# Refining an antibody Fv against a GFA family protein

The target is a GFA family protein from Sphingomonadales, possibly a single domain of it: MTIARHAHCRCGQLTATCFGAPVRVSACHCRACQRRTGGPFSAQARFPIDKVTIAGAFRVWERVAESGRHAWYRWCGECGGTIAYTNEGLDGLIAIPIGAFADDANDVELHP

The starting Fv: VH: QVQLLESGAELARPGASVKLSCKASGYSFTDFLIQWVRQRPGQGLEWIGAISPYFGNTRYSQKFKGKATLTADTSSSTASMQLSSLASEDSAVYYCARGFKNMEYWGQGTSVTVSS VL: DIQMTQSPSSLSASLGGKVTITCKANQDVVKFLAWYQHKPGKGPRLLIYYASRLQSGISSRFSGSGSGRDYSFSISNLEPEDAATYYCLQTFTSTSTFGGGTKLEIK

The site combines strand residues of the target, including H6, T15, F19, T53, A55, V60, W72 and T86, with loop residues such as Q13, I49, D50, G56 to F58, D91 and G92. In the starting model, VH covers the region around H6, T15, F19 and T53. VL meets I49, V60, W72 and D91, and both chains reach D50 and A57. Antibody residues carry a VH or VL label and are numbered sequentially along each chain.

All structures and binding effects described here are computed predictions, not laboratory measurements. Each design is compared with the baseline, the best sequence up to that point.

## 1. VL F92A

Replacing VL F92 in CDR-L3 with alanine ranks far lower, and the starting Fv remains the baseline. The phenylalanine rests against target V60 and W72, a hydrophobic pair well suited to an aromatic ring. With only a methyl group left, the model cannot place the antibody reliably, which suggests that the ring helps anchor the complex.

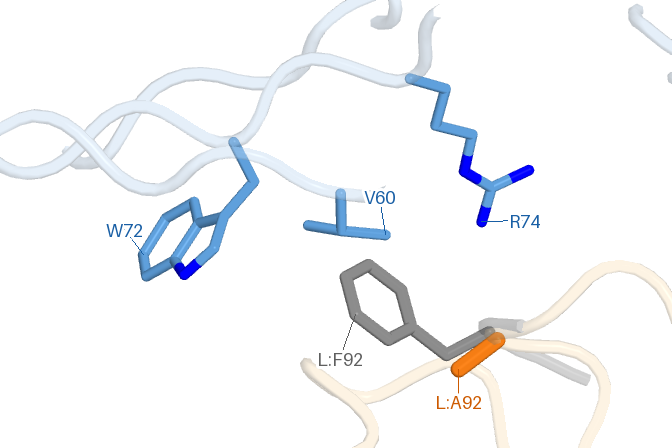
VL F92A beside target V60, W72 and R74, with the old side chain in gray, the new one in orange and target residues in blue. Here and below, any dashes link polar atoms that lie close in one sampled model; the discussion ignores those that don't recur across predictions.

## 2. VH Y54M

VH Y54M, in CDR-H2, is expected to hurt considerably and is dropped. The tyrosine lies against target H6, while the methionine variant yields no trustworthy binding arrangement. Methionine is more flexible and lacks a ring, but one contact with H6 does little to explain so large a fall.

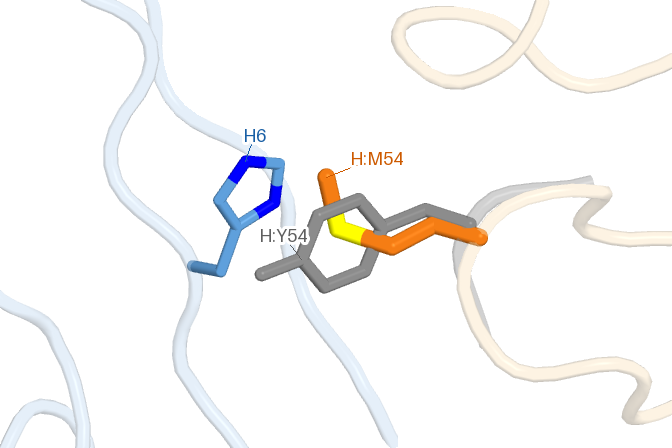
VH Y54M near target H6, with the variant laid onto the earlier design's pose.

## 3. VH F100L

With leucine in place of VH F100 in CDR-H3, the design ranks higher and becomes the baseline. Phenylalanine contacts target F19, D50 and K51 and makes a backbone hydrogen bond to T53. Leucine keeps the first three contacts and also nestles against V52 and T53, although the hydrogen bond disappears. A smaller, branched hydrophobic group may follow this surface more closely than a flat ring.

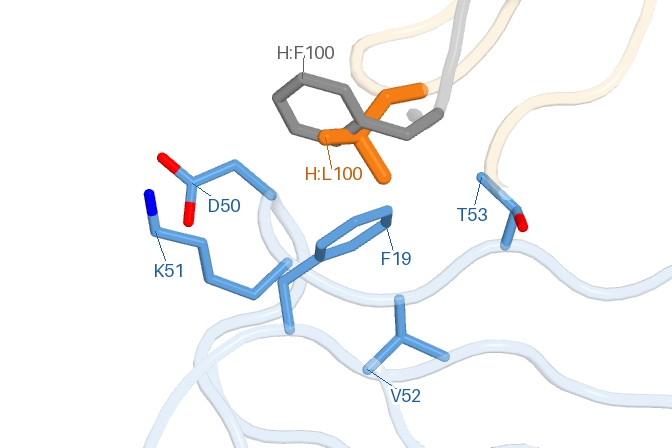
VH F100L with target F19, D50, K51, V52 and T53.

## 4. VL V30R

VL V30R, in CDR-L1, ranks about level with the baseline, so valine stays. Both side chains lean on target W72, arginine plausibly using its long hydrocarbon stem, and the new charge finds no salt bridge. Elsewhere, VL Y50 gains contact with target D91, while VH L100 loses D50 and VL F92 loses W72. The position appears tolerant, with no net reward for the extra length and charge.

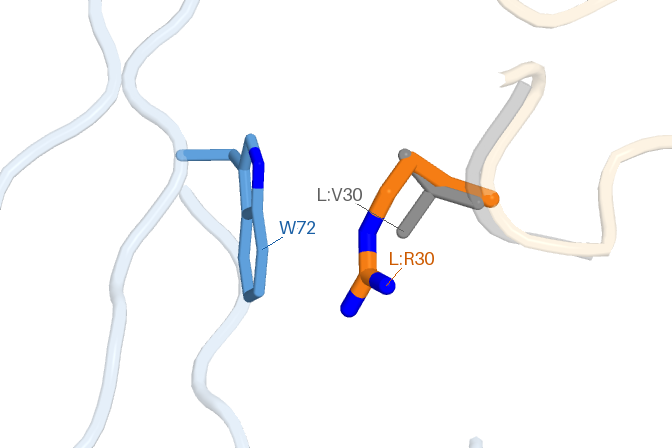
VL V30R next to target W72.

## 5. VH K101A

Shortening VH K101 in CDR-H3 to alanine is expected to help, and the substitution joins VH F100L in the baseline. The lysine touches target D50 without forming a salt bridge, and alanine preserves that contact.

Around it, VH L100 recovers its backbone hydrogen bond to target T53, VH R59 gains one to the backbone of I54, and VL Y50 adds contact with D91. VH L100 gives up V52, and VH R59 gives up A57. Removing a long side chain whose charge is unpaired may let the interface settle into better hydrogen bonding.

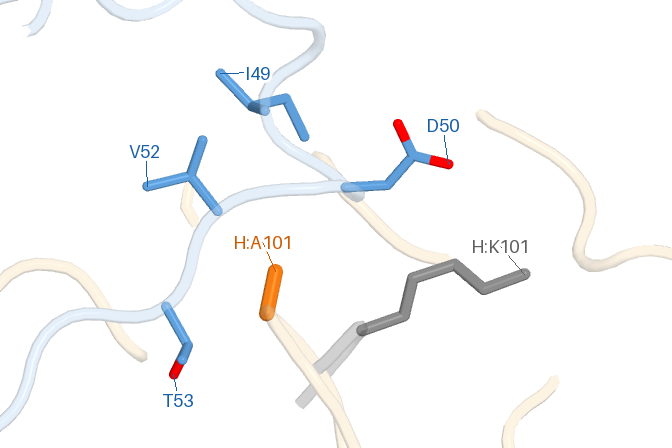
VH K101A with target I49, D50, V52 and T53.

## 6. VH N57G

The CDR-H2 substitution VH N57G ranks lower and is not kept. Asparagine hydrogen bonds to target T15 and to the backbones of Q13 and A55, while fitting against T15 and A55. Its compact amide can both donate and accept hydrogen bonds, which suits this cluster of polar groups. Glycine keeps no persistent contact with the target, and losing that network probably accounts for the decline.

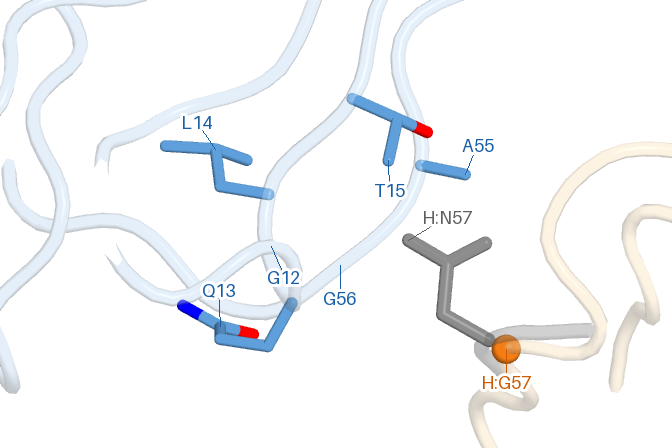
VH N57G with target G12, Q13, L14, T15, A55 and G56.

## 7. VH Y54F

Changing VH Y54 to phenylalanine is expected to make little difference, and the baseline keeps tyrosine. Either ring sits against target H6. The two residues differ only by a hydroxyl group, which makes no hydrogen bond to the target and appears dispensable.

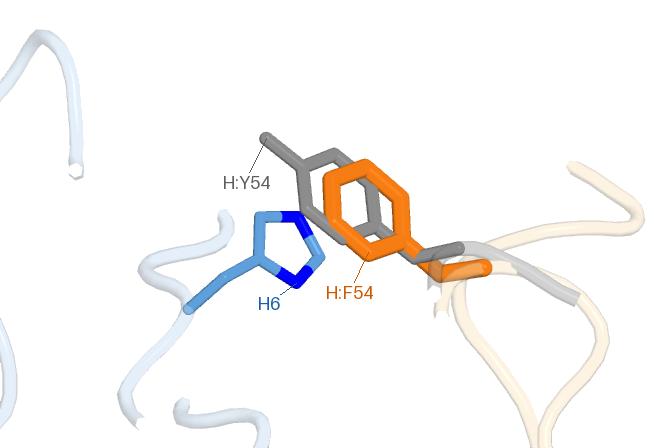
VH Y54F beside target H6.

## 8. VL S94F

VL S94F, in CDR-L3, is expected to hurt, so serine is retained. In the current baseline, serine touches target F58 and hydrogen bonds to its backbone. Phenylalanine contacts both A57 and F58 but loses the bond. VH R59 also loses contact with target G56, and a new salt bridge between VL R53 and target D91 does not rescue the design. This edge of the loop seems to suit a small polar group better than added hydrophobic surface.

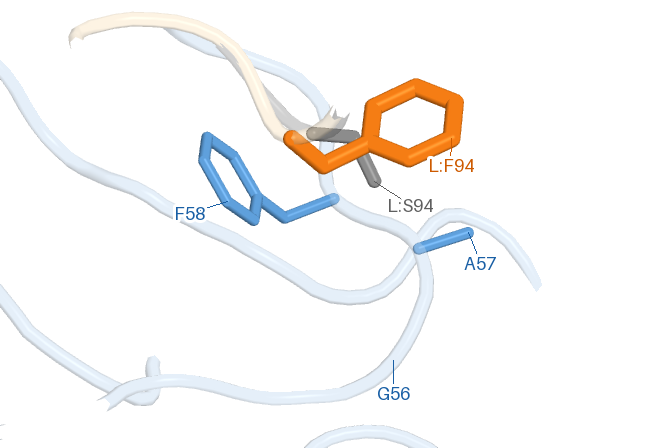
VL S94F with target G56, A57 and F58.

## 9. VL Y50E

Glutamate in place of VL Y50 in CDR-L2 ranks much lower and is discarded. Tyrosine lies against target I49, D91 and G92, and it hydrogen bonds to D91 and to the G92 backbone. Glutamate retains only the bond to G92. The likely cost is twofold: the ring's broad contact surface is gone, and a negative charge now sits in a region containing the acidic D91.

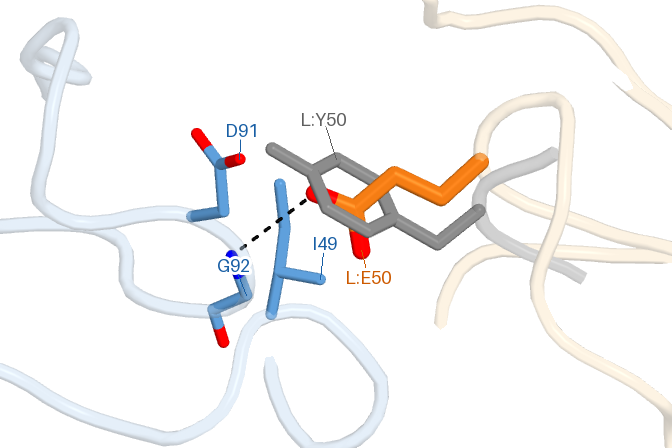
VL Y50E with target I49, D91 and G92.

## 10. VL F32P

The design carrying VL F32P in CDR-L1 ranks lower, leaving the baseline unchanged. Phenylalanine reaches target I49 and T86, whose branched side chains offer nonpolar surface. Proline reaches neither and only grazes R74. Lost packing is the simplest explanation, though proline's constrained backbone could also disturb the loop.

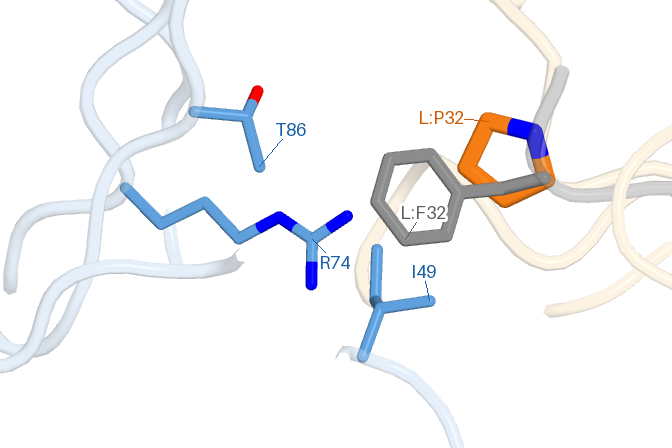
VL F32P with target I49, R74 and T86.

## 11. VH N57R

VH N57R is expected to hurt, and asparagine stays. Arginine trades the hydrogen bonds to target Q13, T15 and A55 for one to the G12 backbone. Like charges also draw close: VH E104 to target D50, and VL D28 to target E62. VL F92 shifts from target W72 to F58, while VL S94 loses its packing against F58.

Since both glycine and arginine rank lower, this position probably needs polar groups at just the reach that asparagine provides.

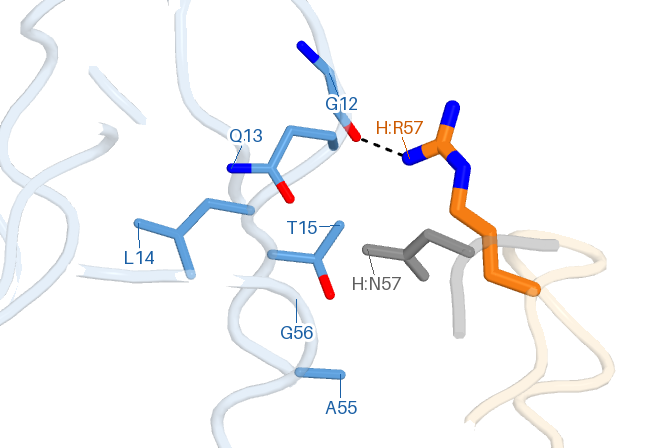
VH N57R with target G12, Q13, L14, T15, A55 and G56.

## 12. VH Y54E

Substituting glutamate for VH Y54 ranks higher, and this design takes over as the baseline. Glutamate only brushes target H6, where tyrosine rested against it. Nearby, VH N57 gains contact with target G56, and VH R59 adds a hydrogen bond to the G56 backbone and regains A57. In exchange, VH F32 loses target F19, VH F55 loses H8, and VH L100 loses K51.

The benefit may be indirect, through a closer fit of CDR-H2 to the loop around target G56. A ring is evidently not required at VH 54, but the contacts do not explain why glutamate and methionine fare so differently.

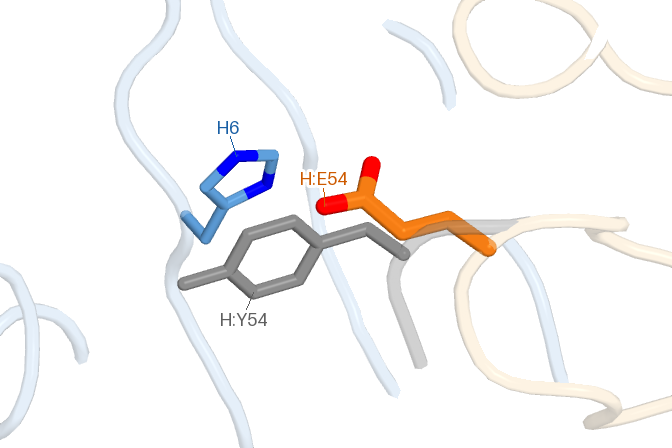
VH Y54E near target H6.

## 13. VL S94W

VL S94W is expected to hurt severely and is set aside. Like phenylalanine, tryptophan contacts target A57 and F58 while forfeiting serine's hydrogen bond to the F58 backbone. VH R59 also loses its contacts with G56 and A57, including the hydrogen bond to G56. Both aromatic substitutions thus disturb VH R59, suggesting that bulk here crowds a target loop that the two chains share.

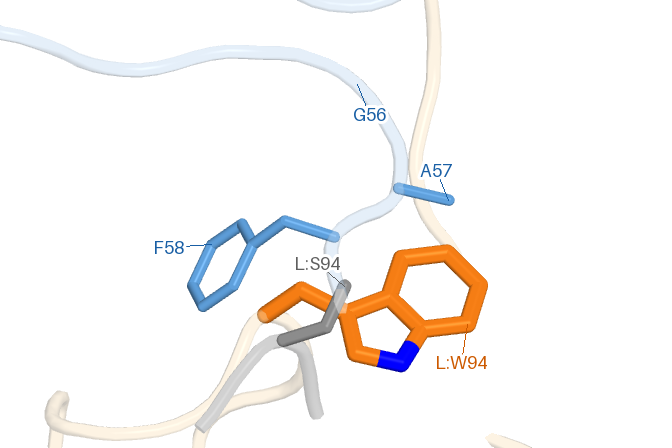
VL S94W with target G56, A57 and F58.

## 14. VH S52V

Valine at VH S52 in CDR-H2 ranks far below the baseline and is not carried forward. Serine makes only glancing contact with target A55, yet the variant has no dependable modelled pose. So slight a contact does not explain the result. Possibly the branched valine crowds its neighbors, or the serine hydroxyl supports the loop's shape.

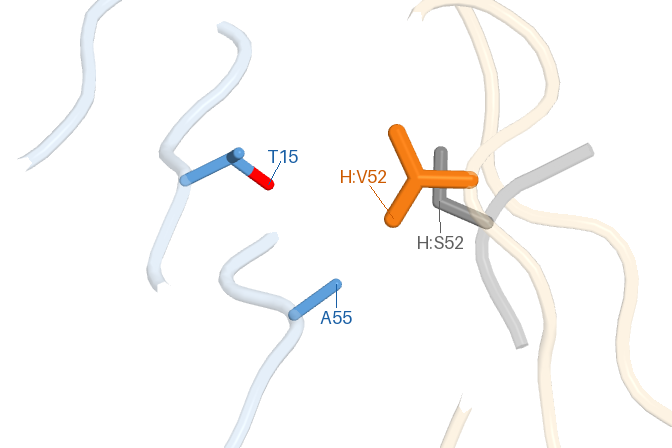
VH S52V with target T15 and A55.

## 15. VH F55H

VH F55H, also in CDR-H2, leaves the ranking essentially unchanged, and phenylalanine is kept. It contacts target H6 and T15, whereas histidine contacts only T15. A smaller, more polar ring seems acceptable here, and the contact with H6 appears to contribute little.

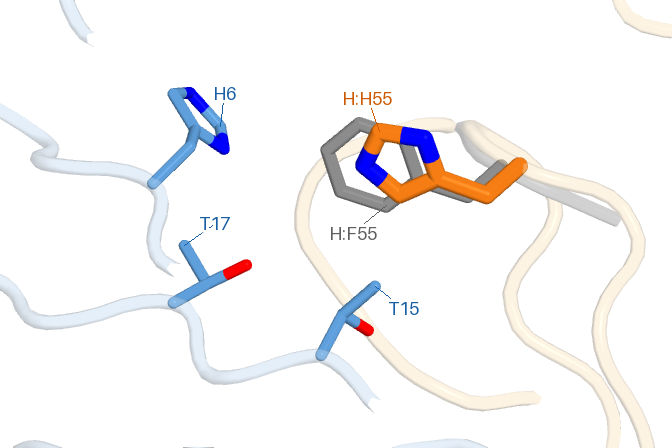
VH F55H with target H6, T15 and T17.

## The final design and what the target favors

The best design overall is design 12, which combines VH F100L, K101A and Y54E with an unchanged VL. It ranks far higher than the starting Fv, and its interface is predicted with confidence.

Its sequence: VH: QVQLLESGAELARPGASVKLSCKASGYSFTDFLIQWVRQRPGQGLEWIGAISPEFGNTRYSQKFKGKATLTADTSSSTASMQLSSLASEDSAVYYCARGLANMEYWGQGTSVTVSS VL: DIQMTQSPSSLSASLGGKVTITCKANQDVVKFLAWYQHKPGKGPRLLIYYASRLQSGISSRFSGSGSGRDYSFSISNLEPEDAATYYCLQTFTSTSTFGGGTKLEIK

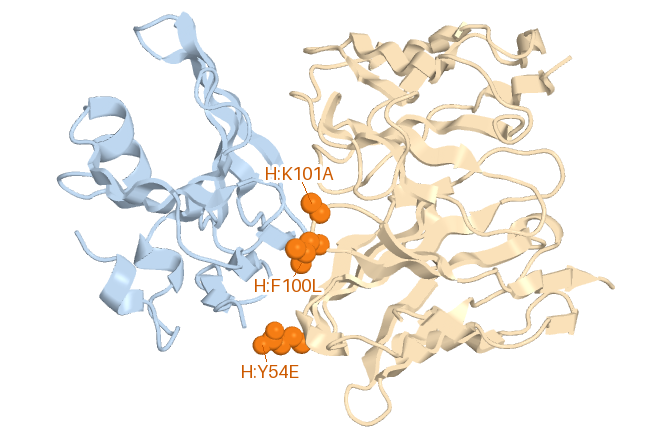
The whole final complex, with the target in pale blue, the Fv in pale orange and side chains that differ from the start as orange spheres.

The predictions favor keeping three aromatic residues in VL: F92 against target V60 and W72, F32 against I49 and T86, and Y50 against I49, D91 and G92. They also favor compact hydrogen-bonding residues, with VH N57 engaging target Q13, T15 and A55, and VL S94 engaging the F58 backbone. VH R59's hydrogen bonds to the I54 and G56 backbones, VL K31's salt bridge to D91 and VL Y49's hydrogen bond to D50 add to the modelled interface, although no substitution tests them directly.

In CDR-H3, the predicted preference is for smaller nonpolar side chains: leucine at VH 100, beside target F19 and T53, and alanine at VH 101. Glutamate is the best residue tried at VH 54, while VL 30 tolerates arginine and VH 55 tolerates histidine.

The models argue against removing the VL rings, particularly for an acid near target D91, and against placing bulky aromatics at VL 94. They also disfavor glycine or arginine at VH 57, methionine at VH 54 and valine at VH 52, where serine is preferred despite its minimal contact with the target.